# Reworking a Nanobody Loop Along an Acidic Strand

The binder covers an exposed strand edge on the target: two acidic residues followed by three greasy ones, flanked by a helix and some loops. The target is a CGGC domain-containing protein from a Thorarchaeota archaeon, and the binder is a nanobody.

Target sequence: MVCAVEAVPYEKIKVQFKKGERISIVTCNTCTRSQEAGGAKLMEEIAGLLVNDVGVDVVEEIVLTTGCNADYYDHANPTAEVDKILCLGCWAGWTVIKNKFPNIPVVAGVRTLGVPAQSDMLKVVAPEGVEL

Starting nanobody: QVQLQESGGGLVQAGGSLRLSCAASGITSSYRTWAWYRQTPGKQRERIAIISTNGGIDYVDSVKGRFTISRDDAKNTMYLQMNSLIPEDTAVYYCNLEQKTEYYERFFWGRGTQVTVSS

Structure prediction before any mutation:
């Protein structure tokens, strides 16, 4: 599945974190990387900014081969002892994380614009709980 | 879950030595690329030494010849021997461990240990 995505502006991500929070960051190495809304390079940039600007403690950074495939999370499992997870994957990936870790807030760092279908775009609805 | 704990930081006079340790618990993979990073206020973390799962070692120029990275796989511990310390080495030093599989690349971070080098 290839979603059309865009990055959430950093300033909108930044305000969702507080000093001293322990966080994991999860990104996708497919759709969001190829559209410059995720991937390891952008994840490191955002992690550095959050550490410097907010004072979060980034415990863990995960680059999934495919972020919307729930089976991949069974192998990775973000650290359960974090306060918050930043998802730099599409809303399908966000939803997988939320379902696996229902008691941990998950911040969406990527907007899903839709799924291209020939000359049209299949529209998506933001998952309940995504703050934009 | 993997946890990393740094130790061995502290205050030392210029020209002195320190040995940092990073002990890992919960490791479930034989792939183990370890690194030391350091960070001064207002700057991004800089990787200063790396030891790959295959044993390949690399350093940034500013520490070559003075710092030595090593590991003890049986103890799941990485070390950084820091000799000939200078005030510019003052920073928080972080342990980093990479795991890699066909499903993911994953990086764990310690909480950091302060190293202060006084003149």
């Amino acid at each position: 599945m290839v979603c059309a995505v865009e990055a959430v502006p950093y300033e909108k991500i930044k305000v969702q974190f507080k000093k001293g929070e322990r966080i994991s960051i999860v990104t996708c190495n497919t759709c969001t990387r190829s559209q410059e809304a995720g991937g390891a390079k952008l994840m490191e940039e955002i992690a550095g900014l959050l550490v410097n600007d907010v004072g979060v403690d980034v415990v863990e950074e995960i680059v999934l081969t495919t972020g919307c495939n729930a089976d991949y999370y069974d192998h990775a499992n973000p650290t359960a002892e974090v306060d918050k997870i930043l998802c730099l994957g599409c809303w399908a990936g966000w939803t997988v994380i939320k379902n696996k870790f229902p008691n941990i807030p998950v911040v969406a760092g990527v907007r899903t614009l839709g799924v291209p279908a020939q000359s049209d775009m299949l529209k998506v609805v933001a998952p309940e709980g995504v703050e934009l | 879950q993997v946890q990393l704990q740094e130790s061995g930081g502290g205050l030392v006079q210029a020209g002195g030595s320190l040995r940092l340790s990073c002990a890992a618990s919960g490791i479930t993979s034989s792939y183990r690329t370890w690194a030391w990073y350091r960070q001064t206020p207002g700057k991004q973390r800089e990787r200063i030494a790396i030891i790959s799962t295959n044993g390949g070692i690399d350093y940034v120029d500013s520490v070559k010849g003075r710092f030595t990275i090593s590991r003890d796989d049986a103890k799941n511990t990485m070390y950084l021997q820091m000799n000939s310390l200078i005030p510019e080495d003052t920073a928080v030093y972080y342990c980093n461990l990479e795991q890699k599989t066909e499903y993911y690349e994953r990086f764990f971070w310690g909480r950091g240990t302060q190293v202060t080098v006084s003149s």

All structures and all verdicts on binding here are computed, not measured at the bench. Numbering is sequential along each chain.

The strand is target Glu60, Glu61, Ile62, Val63 and Leu64. The nanobody's long CDR3 loop runs beside it in the opposite direction, with backbone hydrogen bonds from binder Tyr103, Glu105, Phe107 and Trp109 to target Thr65, Val63, Glu61 and Val59. Between them, the side chains of Tyr104, Arg106 and Phe108 reach other parts of the surface. Each step below swaps residues in the best design so far.

## Glu105→Asp

Problem: Binder Glu105, mid-CDR3, pairs with target Val63 through backbone alone. What does a shorter acid do here?

Solution: It is predicted to weaken binding, so Glu105 stays. The model doesn't settle on a clear placement for Asp105, and the contacts don't explain the drop.

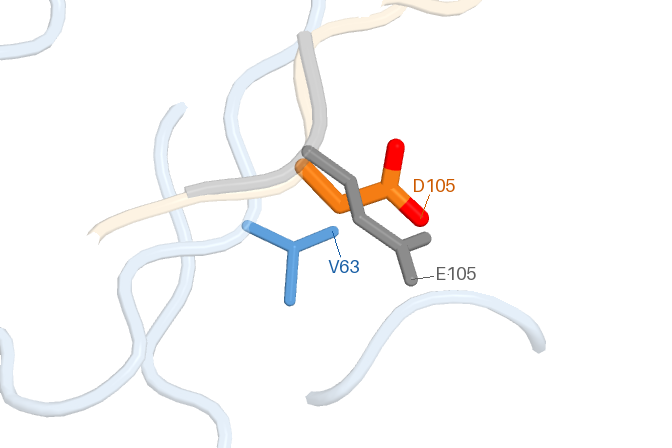
Close-up of Glu105→Asp, with the old side chain in gray, the new one in orange and target Val63 in blue. In every panel, a dashed line is a polar contact in that particular model; the discussion ignores those that don't recur across predictions.

## Glu105→Trp

Problem: The same Glu105 has only its backbone pairing with target Val63. What if a large aromatic ring replaces the acid?

Solution: The Trp105 version is a poorer predicted binder and is dropped. Its placement is again uncertain, so there are no reliable new contacts to reason from.

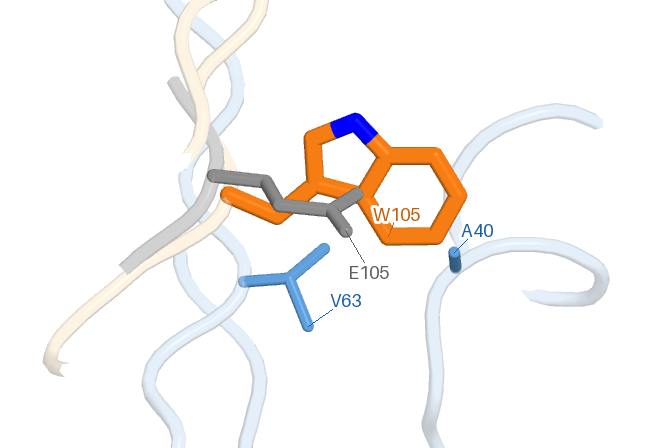
Close-up of Glu105→Trp, with target Ala40 and Val63.

## Tyr103→Phe

Problem: Binder Tyr103, early in CDR3, bonds to target Thr65 through its backbone and lays its ring against target Tyr72 and His75. Does the ring need its hydroxyl?

Solution: Predicted binding is essentially unchanged, and Tyr103 is kept. Phe103 repeats every contact. The hydroxyl probably adds little, since the ring and backbone do the recorded work.

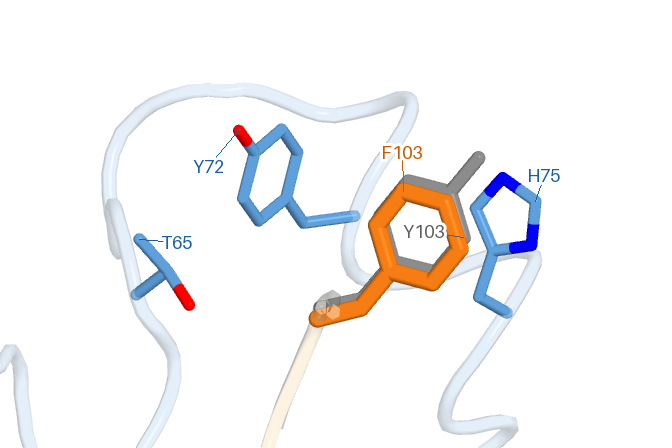
Close-up of Tyr103→Phe, with target Thr65, Tyr72 and His75.

## Tyr104→Phe

Problem: Next along, binder Tyr104 rests on target Leu64, His75 and Ala76. Can this ring lose its hydroxyl too?

Solution: Here predicted binding is weaker, and Tyr104 stays. Phe104 has no dependable placement. The original contacts show no hydrogen bond from the hydroxyl, so they leave the loss unexplained.

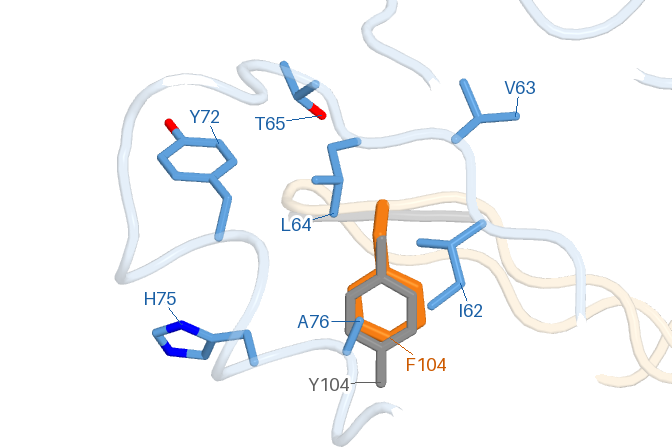
Close-up of Tyr104→Phe, with target Ile62, Val63, Leu64, Thr65, Tyr72, His75 and Ala76.

## Phe108→Arg

Problem: Binder Phe108, near the end of CDR3, sets a greasy ring against acidic target Glu60. What if that side chain is long and positively charged?

Solution: The swap is predicted to strengthen binding by a large margin, and Arg108 is carried forward. It forms a salt bridge with Glu60, a hydrogen bond to the backbone of Val59, and packing against Glu60 and Thr79. Opposite charges probably suit this spot better than a greasy ring, even with target Arg22 close by. Binder Gln1 and Gln3 also gain hydrogen bonds, while binder Arg111 loses its salt bridge with target Asp57.

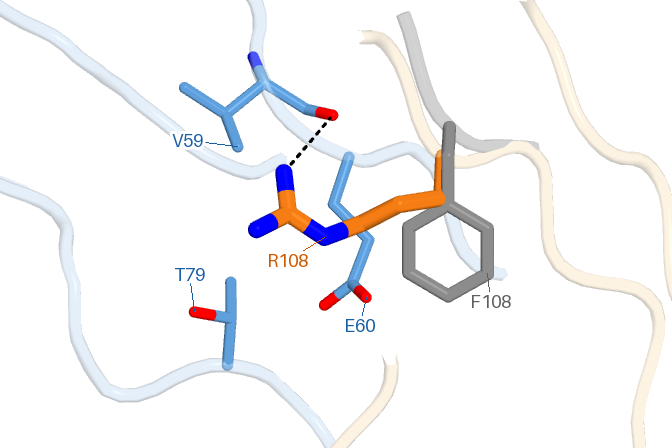
Close-up of Phe108→Arg, with target Val59, Glu60 and Thr79.

## Glu105→Gly

Problem: With Arg108 in place, binder Glu105 still meets target Val63 only through backbone. What if its side chain is removed altogether?

Solution: Predicted binding holds level, and the swap is not adopted. Gly105 keeps the backbone pairing, which suggests that the Glu side chain was contributing little. Nearby, Tyr104 regains packing on target Leu64 while Phe107 loses its packing on Glu61.

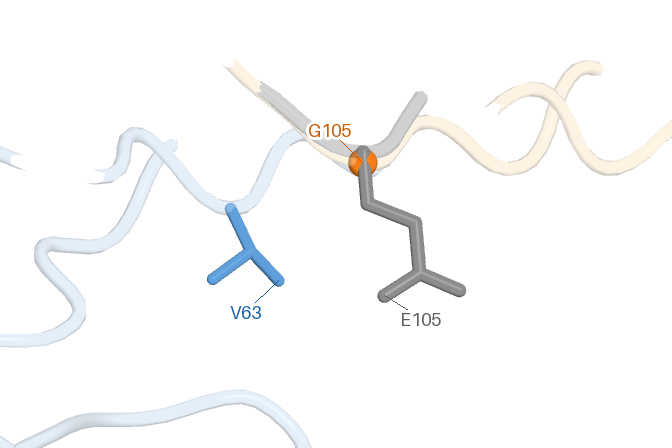
Close-up of Glu105→Gly, with target Val63.

## Glu105→Tyr + Arg108→Pro

Problem: Two positions change at once: Glu105, paired by backbone with target Val63, and Arg108, which holds target Glu60 and the backbone of Val59. How does the pair fare?

Solution: It is a far poorer predicted binder, and both swaps are dropped. Neither new residue has a clear placement. Proline cannot supply the charge that Arg108 offered Glu60, a likely part of the loss, but the two swaps were not tested apart.

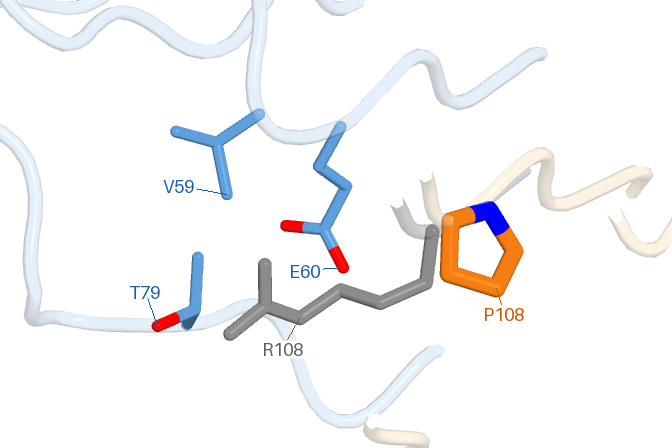
Close-up of Arg108→Pro, with target Val59, Glu60 and Thr79.

## Arg106→Asn

Problem: Binder Arg106, in the middle of CDR3, forms a salt bridge with target Glu60, packs on Glu60 and Ile62, and hydrogen-bonds to the backbone of Ala76. Can a shorter, neutral side chain stand in?

Solution: Predicted binding is weaker, so Arg106 remains. Asn106 still packs on Glu60 and Ile62 and hydrogen-bonds to Glu60 and the Ala76 backbone, but the salt bridge is gone. A small neutral group is probably a weaker partner for the acid. Binder Gln3 also loses its bond to target Glu81.

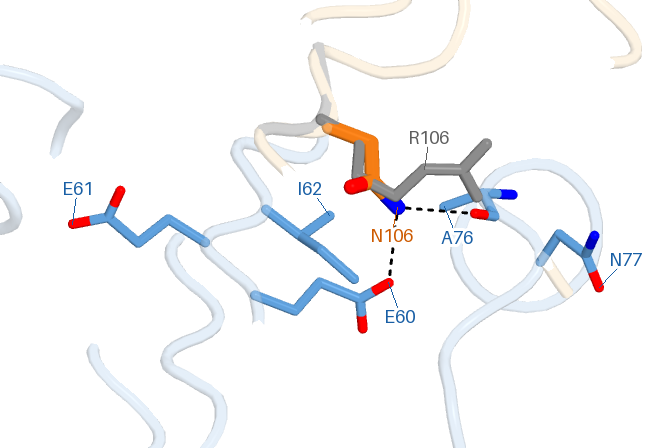
Close-up of Arg106→Asn, with target Glu60, Glu61, Ile62, Ala76 and Asn77.

## Glu105→Asp, now beside Arg108

Problem: The first swap returns in a changed setting. Glu105 still pairs with target Val63 by backbone, but its neighbor at 108 is now Arg. Does the shorter acid behave differently?

Solution: This time it is a better predicted binder, and Asp105 joins the best design so far. The pairing with Val63 persists, and binder Trp109 gains packing on target Val58. Against that, Arg106 loses its salt bridge with Glu60 and Gln1 its bond to Asn77. The contacts do not clearly account for the gain.

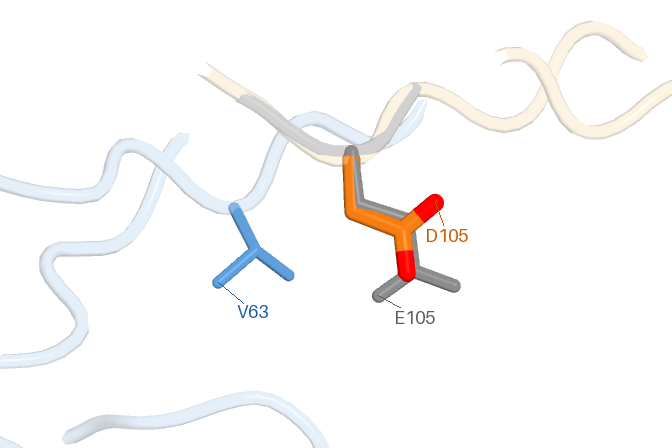
Close-up of Glu105→Asp in the Arg108 design, with target Val63.

## Phe107→Arg

Problem: Binder Phe107, late in CDR3, pairs by backbone with target Glu61 and packs on it. What does a positive charge do here?

Solution: Predicted binding stays about the same, and Phe107 is retained. Arg107 keeps the backbone pairing and forms a salt bridge with target Glu44, but no longer packs on Glu61. The new charge pairing may roughly offset the lost packing.

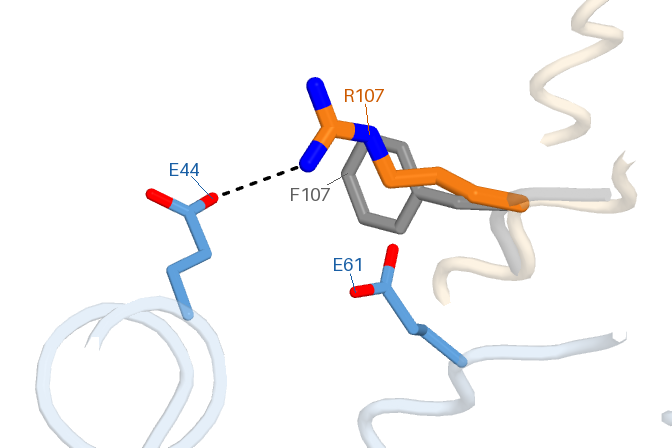
Close-up of Phe107→Arg, with target Glu44 and Glu61.

## Glu102→Asp + Arg106→Gly

Problem: Binder Glu102, at the start of CDR3, bonds to target Thr65 through its backbone. Arg106 packs on Glu60 and Ile62 and hydrogen-bonds to the backbone of Ala76. What if the first is shortened and the second stripped bare?

Solution: The double swap is predicted to weaken binding severely, and neither change is kept. Asp102 preserves the bond to Thr65, whereas Gly106 only grazes Glu61 and Ile62. Losing the side chain at 106 is the likelier cause, though no step separates the two. New packing by Tyr104 on Ile62 and Leu64 does not make up for it.

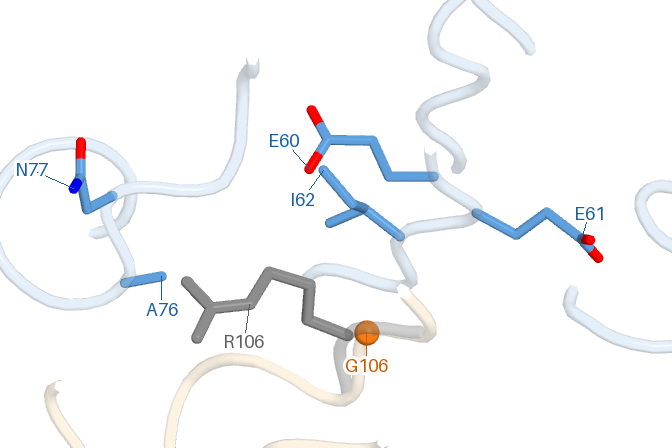
Close-up of Arg106→Gly, with target Glu60, Glu61, Ile62, Ala76 and Asn77.

## Asp105→Leu

Problem: Binder Asp105 touches target Val63 through backbone only. Would a greasy side chain make use of that greasy neighbor?

Solution: There is no real change in predicted binding, and Asp105 stays. Leu105 keeps the pairing and adds packing on Val63, and Arg106 regains its salt bridge with Glu60. Trp109, however, loses its packing on Val58. Gains and losses may simply balance.

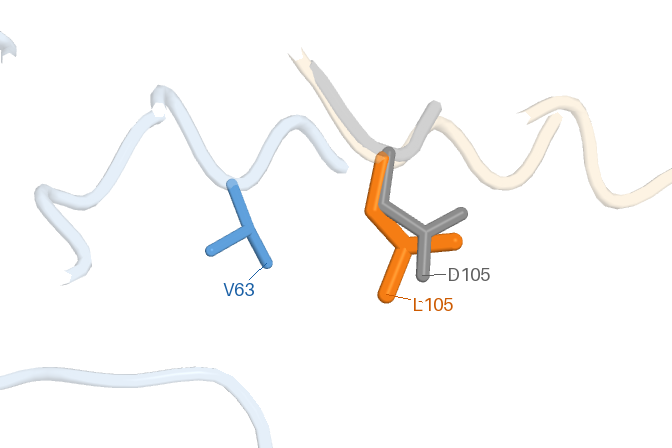
Close-up of Asp105→Leu, with target Val63.

## Tyr104→Thr

Problem: Binder Tyr104 now packs on target His75 and Ala76. Is a small side chain enough?

Solution: The Thr104 version is a poorer predicted binder and goes no further. It touches Leu64 and Ala76 but loses His75, probably because it is smaller and has no ring. Arg106 and Arg108 pick up salt bridges with Glu60 and Glu81, yet the prediction still falls.

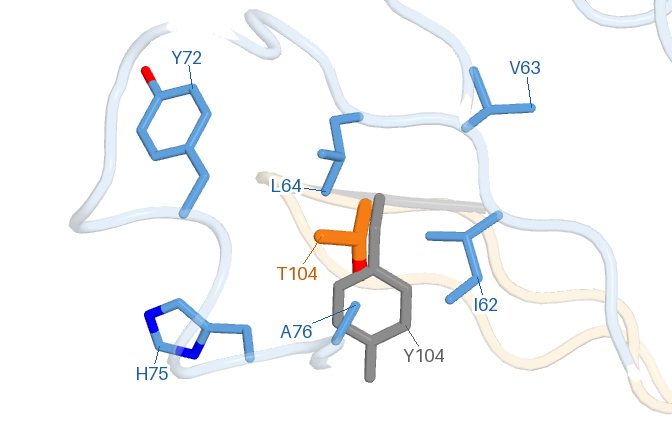
Close-up of Tyr104→Thr, with target Ile62, Val63, Leu64, Tyr72, His75 and Ala76.

## Phe107→Asp

Problem: Phe107 pairs with target Glu61 by backbone and covers it with its ring. What if the ring becomes an acid?

Solution: Predicted binding is much weaker, and Phe107 stays. The backbone pairing survives, but Asp107 sits close to Glu61 with the same negative charge, and repulsion is the likely reason. A new salt bridge from binder Arg111 to target Asp57 does not rescue the design.

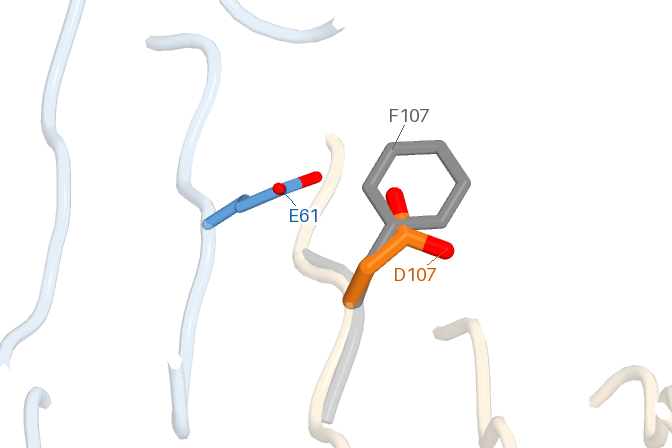
Close-up of Phe107→Asp, with target Glu61.

## Phe107→Ser

Problem: Phe107 has the same two roles at target Glu61, pairing and packing. What does a small, uncharged side chain do?

Solution: This swap, too, is predicted to weaken binding, though less drastically than the acid, and it is set aside. Ser107 keeps the pairing but not the packing, likely because it is too small to cover Glu61. Trp109 also loses its packing on Val58 and its hydrogen bond to Glu61.

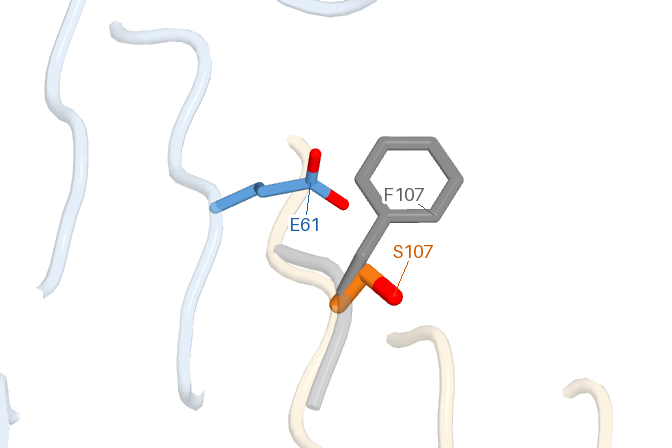
Close-up of Phe107→Ser, with target Glu61.

## Ser52→Thr + Arg106→Tyr

Problem: Binder Ser52, in CDR2, has no steady contact with the target. Arg106 packs on Glu60 and Ile62 and hydrogen-bonds to the backbone of Ala76. What if the first gains a methyl group and the second becomes an aromatic ring?

Solution: Together they make a better predicted binder, and both are carried forward. Thr52 still has no steady contact. Tyr106 packs on Glu60 and Ile62 and hydrogen-bonds to Glu60, giving up the bond to Ala76. A ring with a polar hydroxyl plausibly suits this mix of acid and grease, but the swaps were never split.

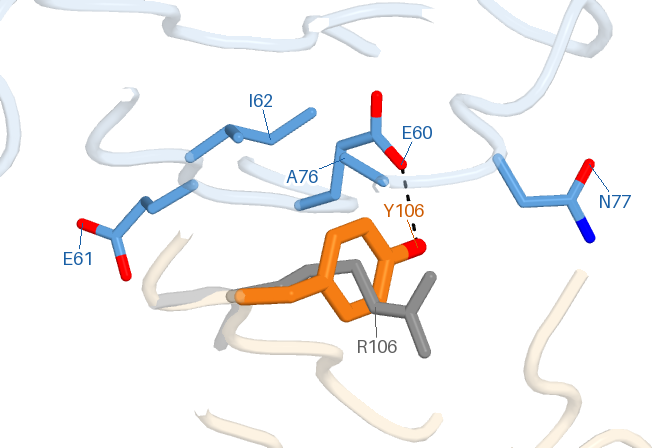
Close-up of Arg106→Tyr, with target Glu60, Glu61, Ile62, Ala76 and Asn77.

## Phe107→Arg, now beside Tyr106

Problem: Phe107 still pairs with and packs on target Glu61, but its neighbor is now Tyr106. Does Arg107 fare as it did before?

Solution: No: predicted binding is now weaker, and Phe107 is kept. Arg107 shows the same contacts as before, the salt bridge with Glu44 and the backbone pairing with Glu61, so they cannot explain the different result.

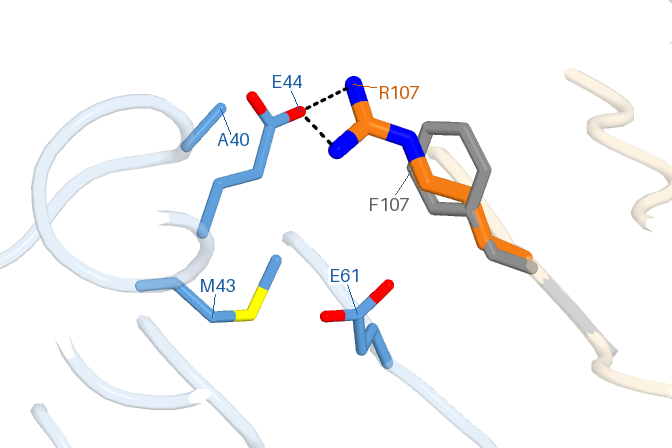
Close-up of Phe107→Arg in the Tyr106 design, with target Ala40, Met43, Glu44 and Glu61.

## The design that emerges

The overall best carries Ser52→Thr, Glu105→Asp, Arg106→Tyr and Phe108→Arg, and is a far better predicted binder than the starting nanobody.

Final design: QVQLQESGGGLVQAGGSLRLSCAASGITSSYRTWAWYRQTPGKQRERIAIITTNGGIDYVDSVKGRFTISRDDAKNTMYLQMNSLIPEDTAVYYCNLEQKTEYYDYFRWGRGTQVTVSS

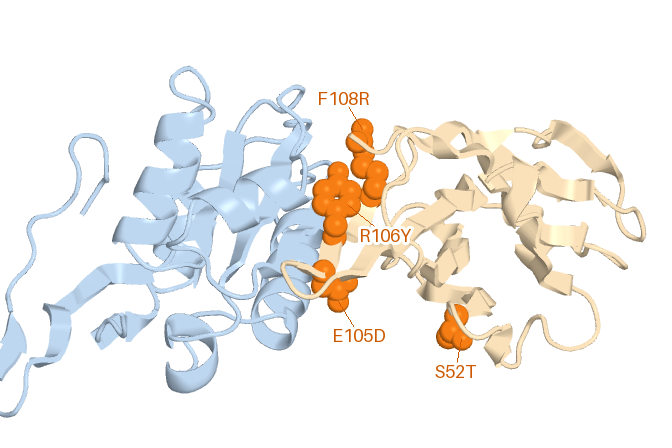
The whole final complex, with the target in pale blue, the binder in pale orange and the side chains that differ from the start as orange spheres.

## What this target wants from a binder

The predictions favor a CDR3 that lies along the target strand, with backbone pairing to Thr65, Val63, Glu61 and Val59. That pairing is not sufficient: several poorer predicted binders keep it.

Position 103 wants an aromatic ring against Tyr72 and His75, with or without a hydroxyl. Position 104 favors Tyr over both Phe and Thr. Position 105 is tolerant once Arg108 is present: Gly matches Glu, and Leu matches Asp, the residue finally kept.

Position 106 needs a side chain with reach. Tyr looks best for Glu60 and Ile62, though it arrived with Thr52; Asn is poorer, and Gly appears in a much poorer pair. Position 107 favors Phe over Glu61. Arg there depends on its surroundings, Ser is too slight, and an acid is best avoided.

Position 108 shows the clearest single gain, from Phe to Arg beside acidic Glu60. In the final model, though, Arg108 packs on Val59 and its salt bridge with Glu60 is no longer seen, so the benefit may not rest on that one contact. For this surface, the predictions favor keeping negative charge away from Glu61, keeping broad side chains at 104, 106 and 107, and retesting a swap when its neighbors change.